# Side-chain swaps in a minibinder against a Paenimyroides tangerinum protein

The starting design is a 75-residue minibinder that lays two helices across the strands and loops of its target, the gliding motility-associated C-terminal domain-containing protein of Paenimyroides tangerinum. All structures and binding effects here are computed, and none has been measured.

Target sequence: MQVFGKDFCKIQKGISPNGDGLNEYFDLVSFGGVDLKIFNRYGSVVYEKSNYKNEWNGQSKTGKQLPSGTYFYQIQTNIGEQFTGYIQLTY

Starting design: HEDEEPTPETIKEFAKIIKETLAQVKKEVAAAAASGSGSGEAEMLRKIYAEVKEILKELAEEYGLEDFLAELESS

Folding the sequences together gives this model.
Amino acid sequence: MQVFGKDFCKIQKGISPNGDGLNEYFDLVSFGGVDLKIFNRYGSVVYEKSNYKNEWNGQSKTGKQLPSGTYFYQIQTNIGEQFTGYIQLTY
Amino acid sequence: HEDEEPTPETIKEFAKIIKETLAQVKKEVAAAAASGSGSGEAEMLRKIYAEVKEILKELAEEYGLEDFLAELESS
């Protein structure tokens, strides 16, 4: 187990799910099993997933495309670590 | 309808997330400016900082979060 694993686990600052195969998904594979919440700027949870499968590409809870803009994430790992930040959604 | 509005607990959770995010972006602005990485990166980060700060201010005003409002005025 690495005491300083956070230093090598980068989190994207944005995704651009425009179909070009690049930067399409919010990729958290390096974190192992995580729970994810995505908040819009008004504090509503627009996406939430227990045991996140690295599938979020801008869809809401109902599967509709979220508008471009700044969103905020909260990631909770299976060992109790929590990571927060912003992510810019651009099409 | 009010069933999609965030709960008070969610708003407090969200405000902490924004505050932490704001602090991190402020550090990134300072690092970009000091490193001479070019005006584009630092300027982009300053715009993100301003946007995130405004989001926190609007949230704090809407929900009466006095602790966060006081911190914004001191920064």
């Amino acid at each position: 187990m690495q005491v300083f694993g956070k230093d090598f686990c980068k989190i994207q600052k944005g995704i651009s799910p425009n179909g070009d195969g690049l930067n399409e998904y919010f990729d958290l594979v390096s974190f192992g099993g995580v729970d994810l919440k995505i908040f819009n700027r008004y504090g509503s949870v627009v996406y939430e997933k227990s045991n996140y499968k690295n599938e979020w590409n801008g869809q809401s809870k109902t599967g509709k495309q979220l508008p471009s803009g700044t969103y905020f994430y909260q990631i909770q790992t299976n060992i109790g670590e929590q990571f927060t930040g912003y992510i810019q959604l651009t099409y | 309808h009010e069933d999609e509005e965030p709960t008070p607990e969610t708003i407090k959770e969200f405000a902490k997330i924004i505050k932490e995010t704001l602090a991190q972006v402020k550090k990134e602005v300072a690092a970009a400016a000091a490193s001479g990485s070019g005006s584009g990166e630092a300027e982009m980060l300053r715009k993100i900082y301003a946007e995130v700060k405004e989001i926190l201010k609007e949230l704090a005003e809407e929900y009466g979060l006095e602790d966060f409002l006081a911190e914004l005025e001191s920064s």

On helix 1, binder F14, I17, T21 and V25 cover a surface that includes target F39, F72 and Y86. On helix 2, binder I48, V52 and I55 run from target Y86 past F72 to R41. Binder E13, E28 and E58 form salt bridges with target K37, K13 and R41, respectively.

Each step alters the running best, which is initially the starting design. Swap positions always refer to the binder.

## Around target Y86 and the neighboring strands

Binder T21 rests against target F72, G85 and Y86, and binder E28 pairs with target K13. What follows from T to A at position 21 with E to Q at position 28?

The pair is predicted to be harmless, but brings no gain and is not kept. A21 keeps the same neighbors, while Q28 lies against target K13 and hydrogen-bonds to target Y86. Binder Q24 gains a hydrogen bond and binder E13 loses its salt bridge, so the changes may offset each other.

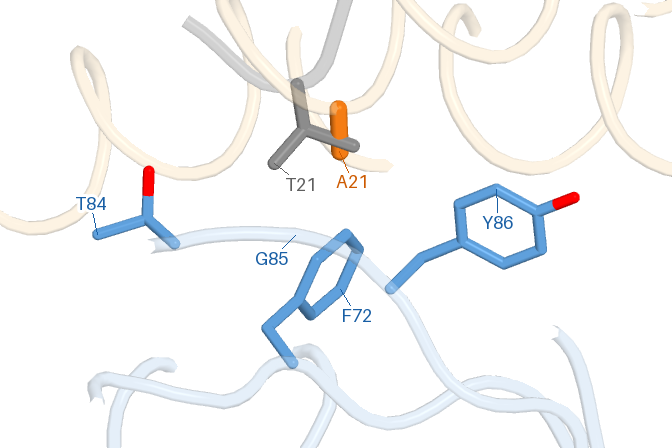
T to A at position 21, with the old side chain gray, the new one orange, and target F72, T84, G85 and Y86 blue. Only one of the repeated predictions is pictured each time, with dashes for its possible hydrogen bonds; the text counts only contacts that most of the models share.

Binder M44, on helix 2, has no lasting contact with the target. What does M to F at position 44 do?

It scores level with the running best, which stays. The ring only grazes target Y86, probably burying too little surface to matter.

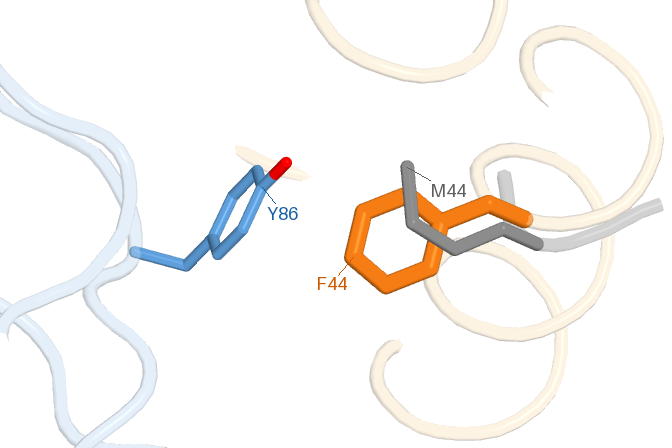
M to F at position 44, with target Y86.

Binder K16 makes no regular contact, and binder L45 just brushes target Y86. How do K to R at position 16 and L to Y at position 45 fare?

Predicted binding is about the same, and neither is kept. R16 skims target Q74 and Q82, and Y45 still only brushes target Y86, suggesting that both sit at the margin.

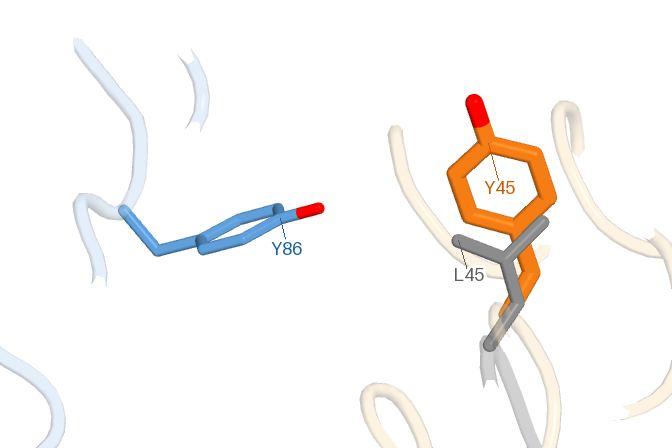
L to Y at position 45, with target Y86.

Binder I17 lies against target F39, Q74 and T84. What happens with I to Q at position 17, together with L to G at position 45, on the fringe of target Y86?

The swaps are predicted to be harmless, and the running best stands. Q17 touches target T84 and hydrogen-bonds to the backbone of target Y73, while G45 falls out of contact. Binder E13 and E20 lose their polar links to the target, a cost that the new bond may help repay.

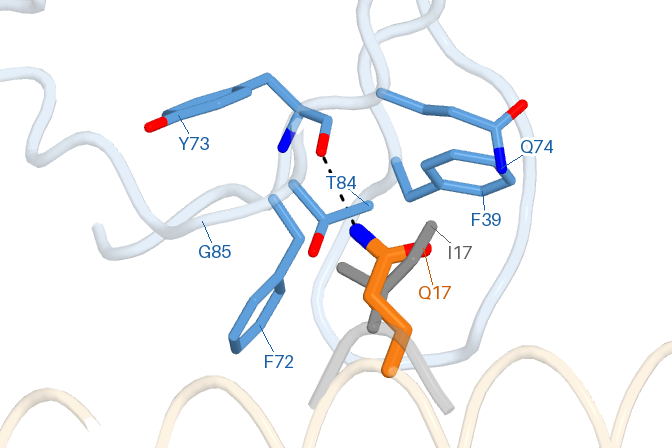
I to Q at position 17, with target F39, Y73, Q74 and T84.

## Target F72 and the rim around it

Binder P6 sits in a loop against target G43, and binder V52 meets target F72. What comes of P to S at position 6 with V to A at position 52?

This design is predicted to bind more weakly and is dropped. Neither new residue holds a contact, and binder T21 loses touch with target G85. Lost packing is the likely cause, though it cannot be assigned to either swap alone.

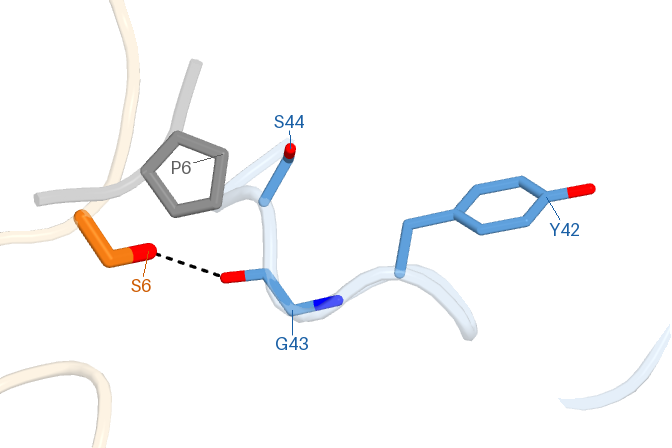
P to S at position 6, with target Y42, G43 and S44.

Binder T21 touches target F72, G85 and Y86, while binder I48 touches target Y86 and Q88. Where do T to V at position 21 and I to L at position 48 leave the design?

It scores alongside the running best and does not replace it. V21 keeps all of threonine's partners, as its similar shape would suggest. L48 retains target Y86 but gives up Q88, a contact that appears dispensable.

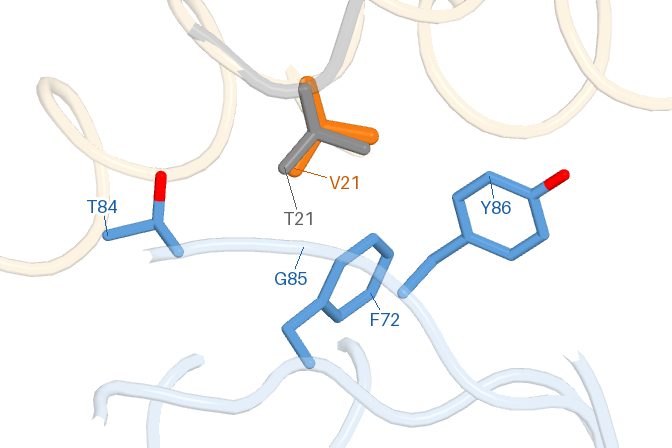
T to V at position 21, with target F72, T84, G85 and Y86.

Binder E28 bridges to target K13, and binder E51 hydrogen-bonds to target T70. What is the effect of E to M at position 28 with E to D at position 51?

Little change is predicted, so both glutamates stay. M28 leans on target K13, the shorter D51 loses its contact, and binder Q24 gains a hydrogen bond to the backbone of target T84. The original polar links may be worth little, as is common where water competes for them.

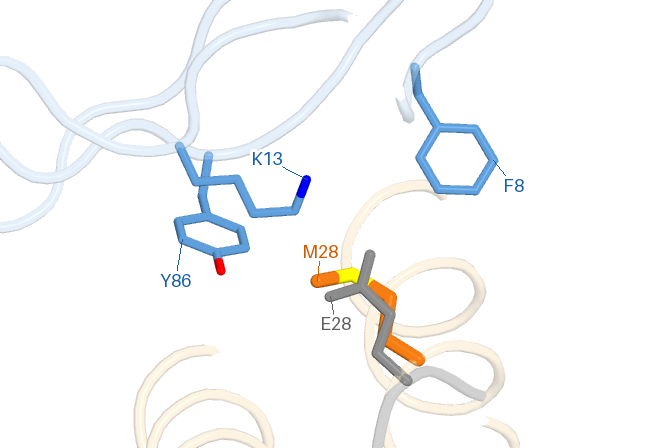
E to M at position 28, with target F8, K13 and Y86.

What about E to Q at position 28 alone, which removes the charge facing target K13?

This is also predicted to be harmless and is not kept. Q28 makes only glancing contact with target K13, and binder Q24 again bonds to the backbone of target T84. Either the salt bridge adds little or that bond compensates.

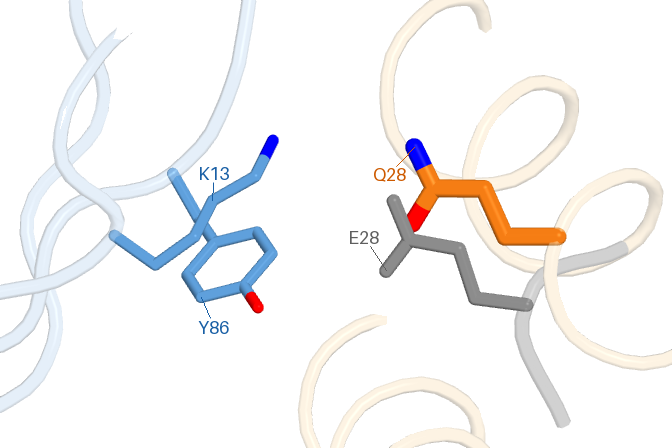
E to Q at position 28, with target K13 and Y86.

Binder P6 meets target G43, and binder T21 faces target F72, G85 and Y86. How does the design respond to P to Y at position 6 with T to Y at position 21?

The predicted loss is large, and the pair is discarded. The binder can no longer be placed reliably, so its contacts cannot be read. A tyrosine may overcrowd position 21, where the small alanine and valine fit, but the loss of proline could also contribute.

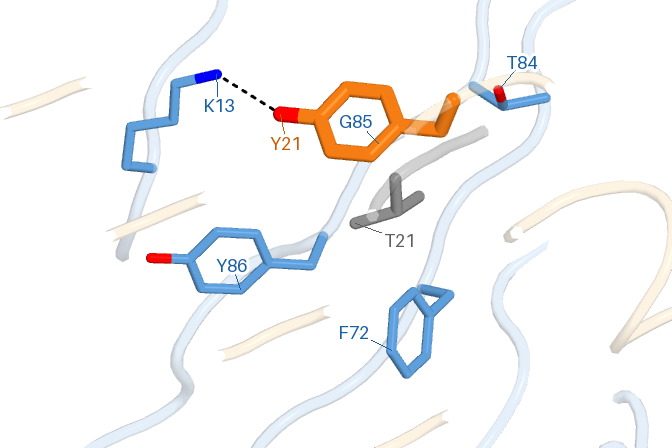
T to Y at position 21, with target K13, F72, T84, G85 and Y86.

Binder E58 forms a salt bridge with target R41. What does E to L at position 58 bring?

The swap scores even with the running best, so E58 remains. L58 has no lasting contact, while binder E4 gains a backbone hydrogen bond to target S44 and binder T10 reaches target F39. This salt bridge also seems replaceable.

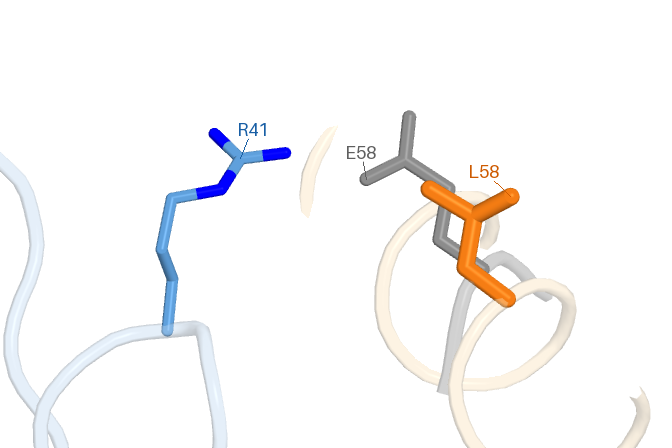
E to L at position 58, with target R41.

Binder I17 covers target F39, Q74 and T84, and binder E51 bonds to target T70. What follows from I to E at position 17 with E to Q at position 51?

The design scores far below the running best and is dropped, with no trustworthy model of the complex. Earlier steps tolerate glutamine at position 17 and the loss of the bond at position 51. Suspicion therefore falls on burying a charge near target F39, although this step does not isolate it.

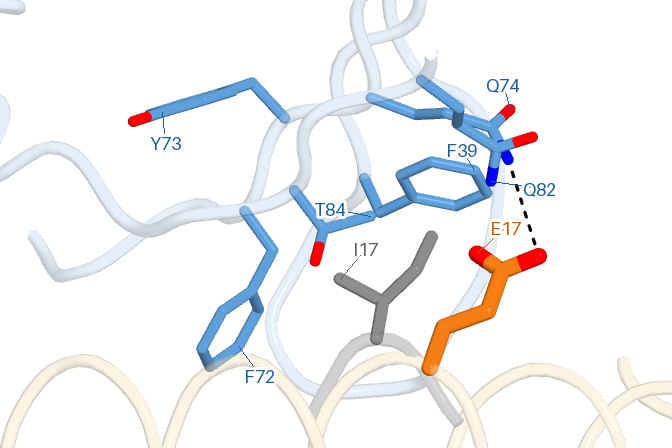
I to E at position 17, with target F39, F72, Q74 and T84.

## Target F72 and the loop at R41

Binder I18, on helix 1, makes only light contact with target F72. What happens with I to L at position 18?

The design is predicted to bind more tightly and becomes the running best. L18 settles against target F72 as binder T21 leaves that ring, and binder E4 gains a backbone hydrogen bond to target S44. Leucine branches farther from the backbone than isoleucine, which probably fits the ring better and also suits a helix.

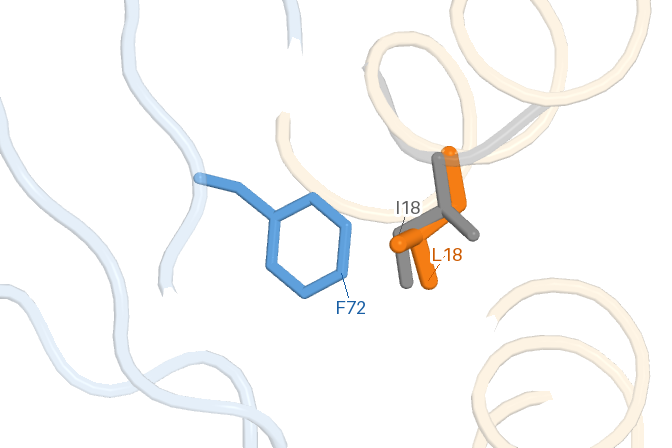
I to L at position 18, with target F72.

Binder F14 nestles among target F39, R41, Y42, G43 and F72, and binder E20 hydrogen-bonds to target T84. With L18 in place, how do F to L at position 14 and E to I at position 20 fare?

They give a predicted gain, and both join the running best. L14 keeps every neighbor except target Y42, and I20 only grazes target T84. Binder T10 now bonds to the backbone of target G43 and touches target V45, while contacts with target Q74 and G85 fall away. The smaller leucine may let helix 1 settle toward the loop, but neither swap can be credited alone.

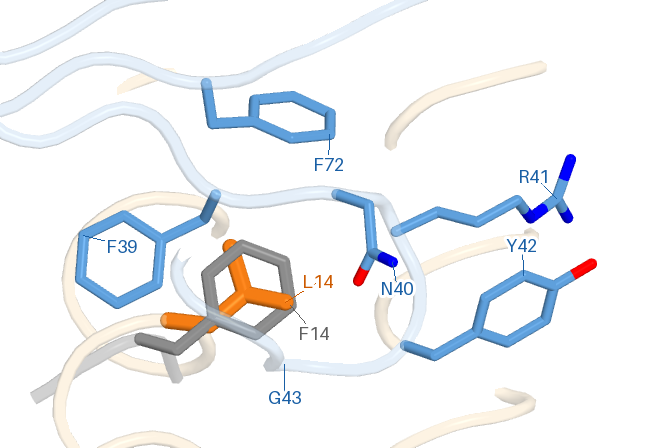
F to L at position 14, with target F39, R41, Y42, G43 and F72.

## Helix 2 and the binder's N-terminal loop

Binder M44 still has no regular partner on the target. What does M to F at position 44 do in this running best?

Again the prediction is about unchanged, and methionine stays. F44 skims target Y86 and Q88, apparently too lightly to help.

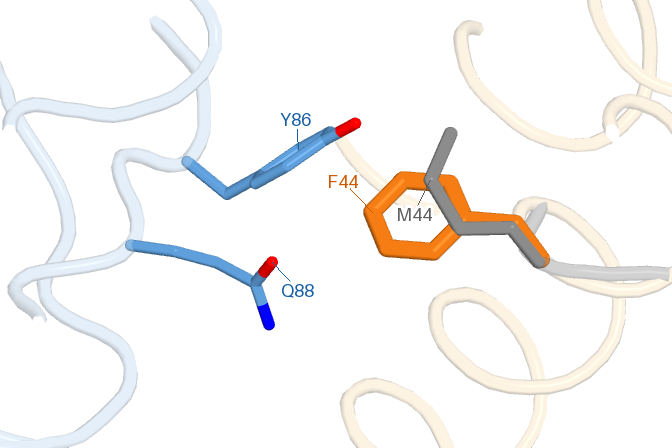
M to F at position 44, with target Y86 and Q88.

Binder E28 pairs with target K13, and binder L59 brushes target R41 and Y42. What comes of E to Q at position 28 with L to F at position 59?

The pair is expected to hurt and is not kept. Q28 hardly reaches target K13, while F59 presses against target Y42 and G43. Binder V52 loses target F72, although binder I17 and T21 gain it and binder E4 bridges to target K61. Since Q28 alone is neutral in the starting design, the likelier cause is the bulky F59 shifting the helices.

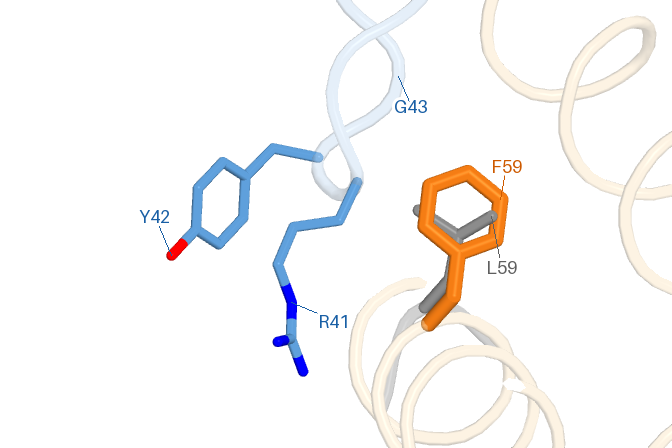
L to F at position 59, with target R41, Y42 and G43.

Binder K16 has no settled contact, and binder I48 rests on target Y86. What is the effect of K to R at position 16 with I to T at position 48?

Together they are predicted to be harmless, and the running best holds. R16 finds no partner, T48 still meets target Y86, and binder T21 regains target G85. Threonine seems to supply enough surface for this contact.

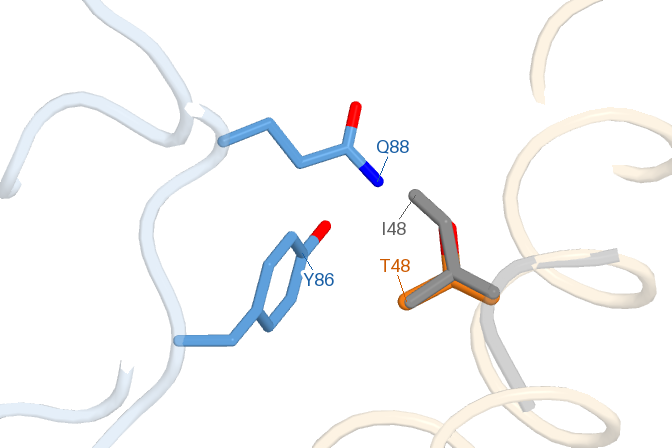
I to T at position 48, with target Y86 and Q88.

Binder E4 makes a backbone hydrogen bond to target S44. What does E to N at position 4 change?

It scores about level and is not adopted. N4 makes the same bond, as expected for an interaction that uses the backbone.

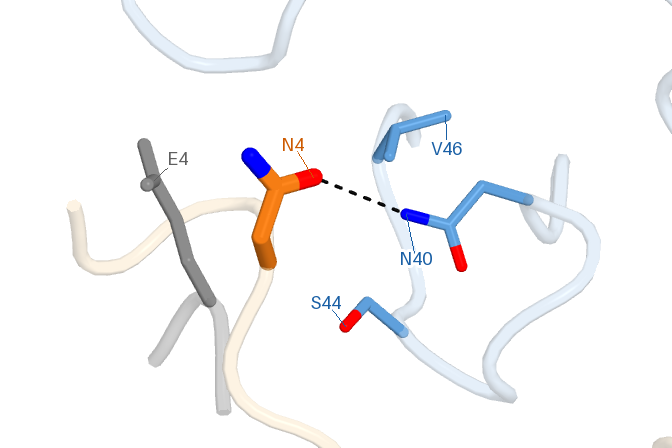
E to N at position 4, with the old binder laid onto the new pose, beside target N40, S44 and V46.

## The whole interface

The best design overall is predicted to bind more tightly than the start. It carries F to L at position 14, I to L at position 18 and E to I at position 20.

Its sequence: HEDEEPTPETIKELAKILKITLAQVKKEVAAAAASGSGSGEAEMLRKIYAEVKEILKELAEEYGLEDFLAELESS

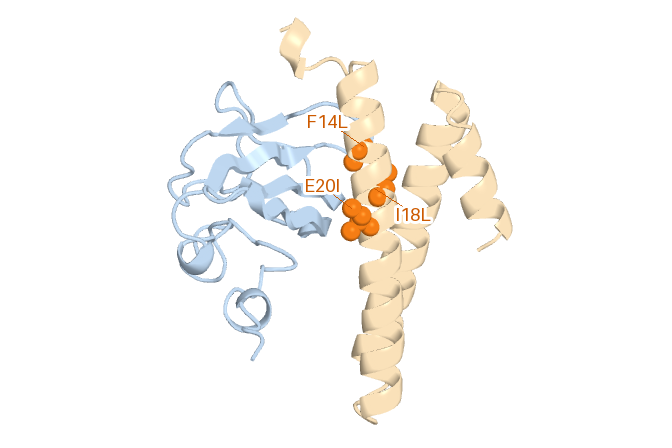
The final complex, with the target pale blue, the binder pale orange, and side chains that differ from the start as orange spheres.

The predictions favor medium-sized nonpolar side chains over the target's aromatic F39, F72 and Y86. Binder L14, I17, L18, V52 and I55 cover the first two rings, and binder T21, V25 and I48 meet the third. Leucine at position 18 has the clearest support, while L14 and I20 are supported only as a pair. At the target loop around G43, the favored design keeps binder P6 and makes hydrogen bonds through binder E4 and T10.

Position 21 accepts small residues (threonine, alanine or valine), and position 48 accepts isoleucine, leucine or threonine. The polar links at positions 28, 51 and 58 can each be given up at little predicted cost, and larger residues at positions 16, 44 and 45 bring no predicted gain.

The predictions argue against a negative charge at position 17, large rings at positions 21 and 59, and replacing P6 while shortening V52. Each of these cautions is inferred from paired swaps, so the share of any single residue remains uncertain.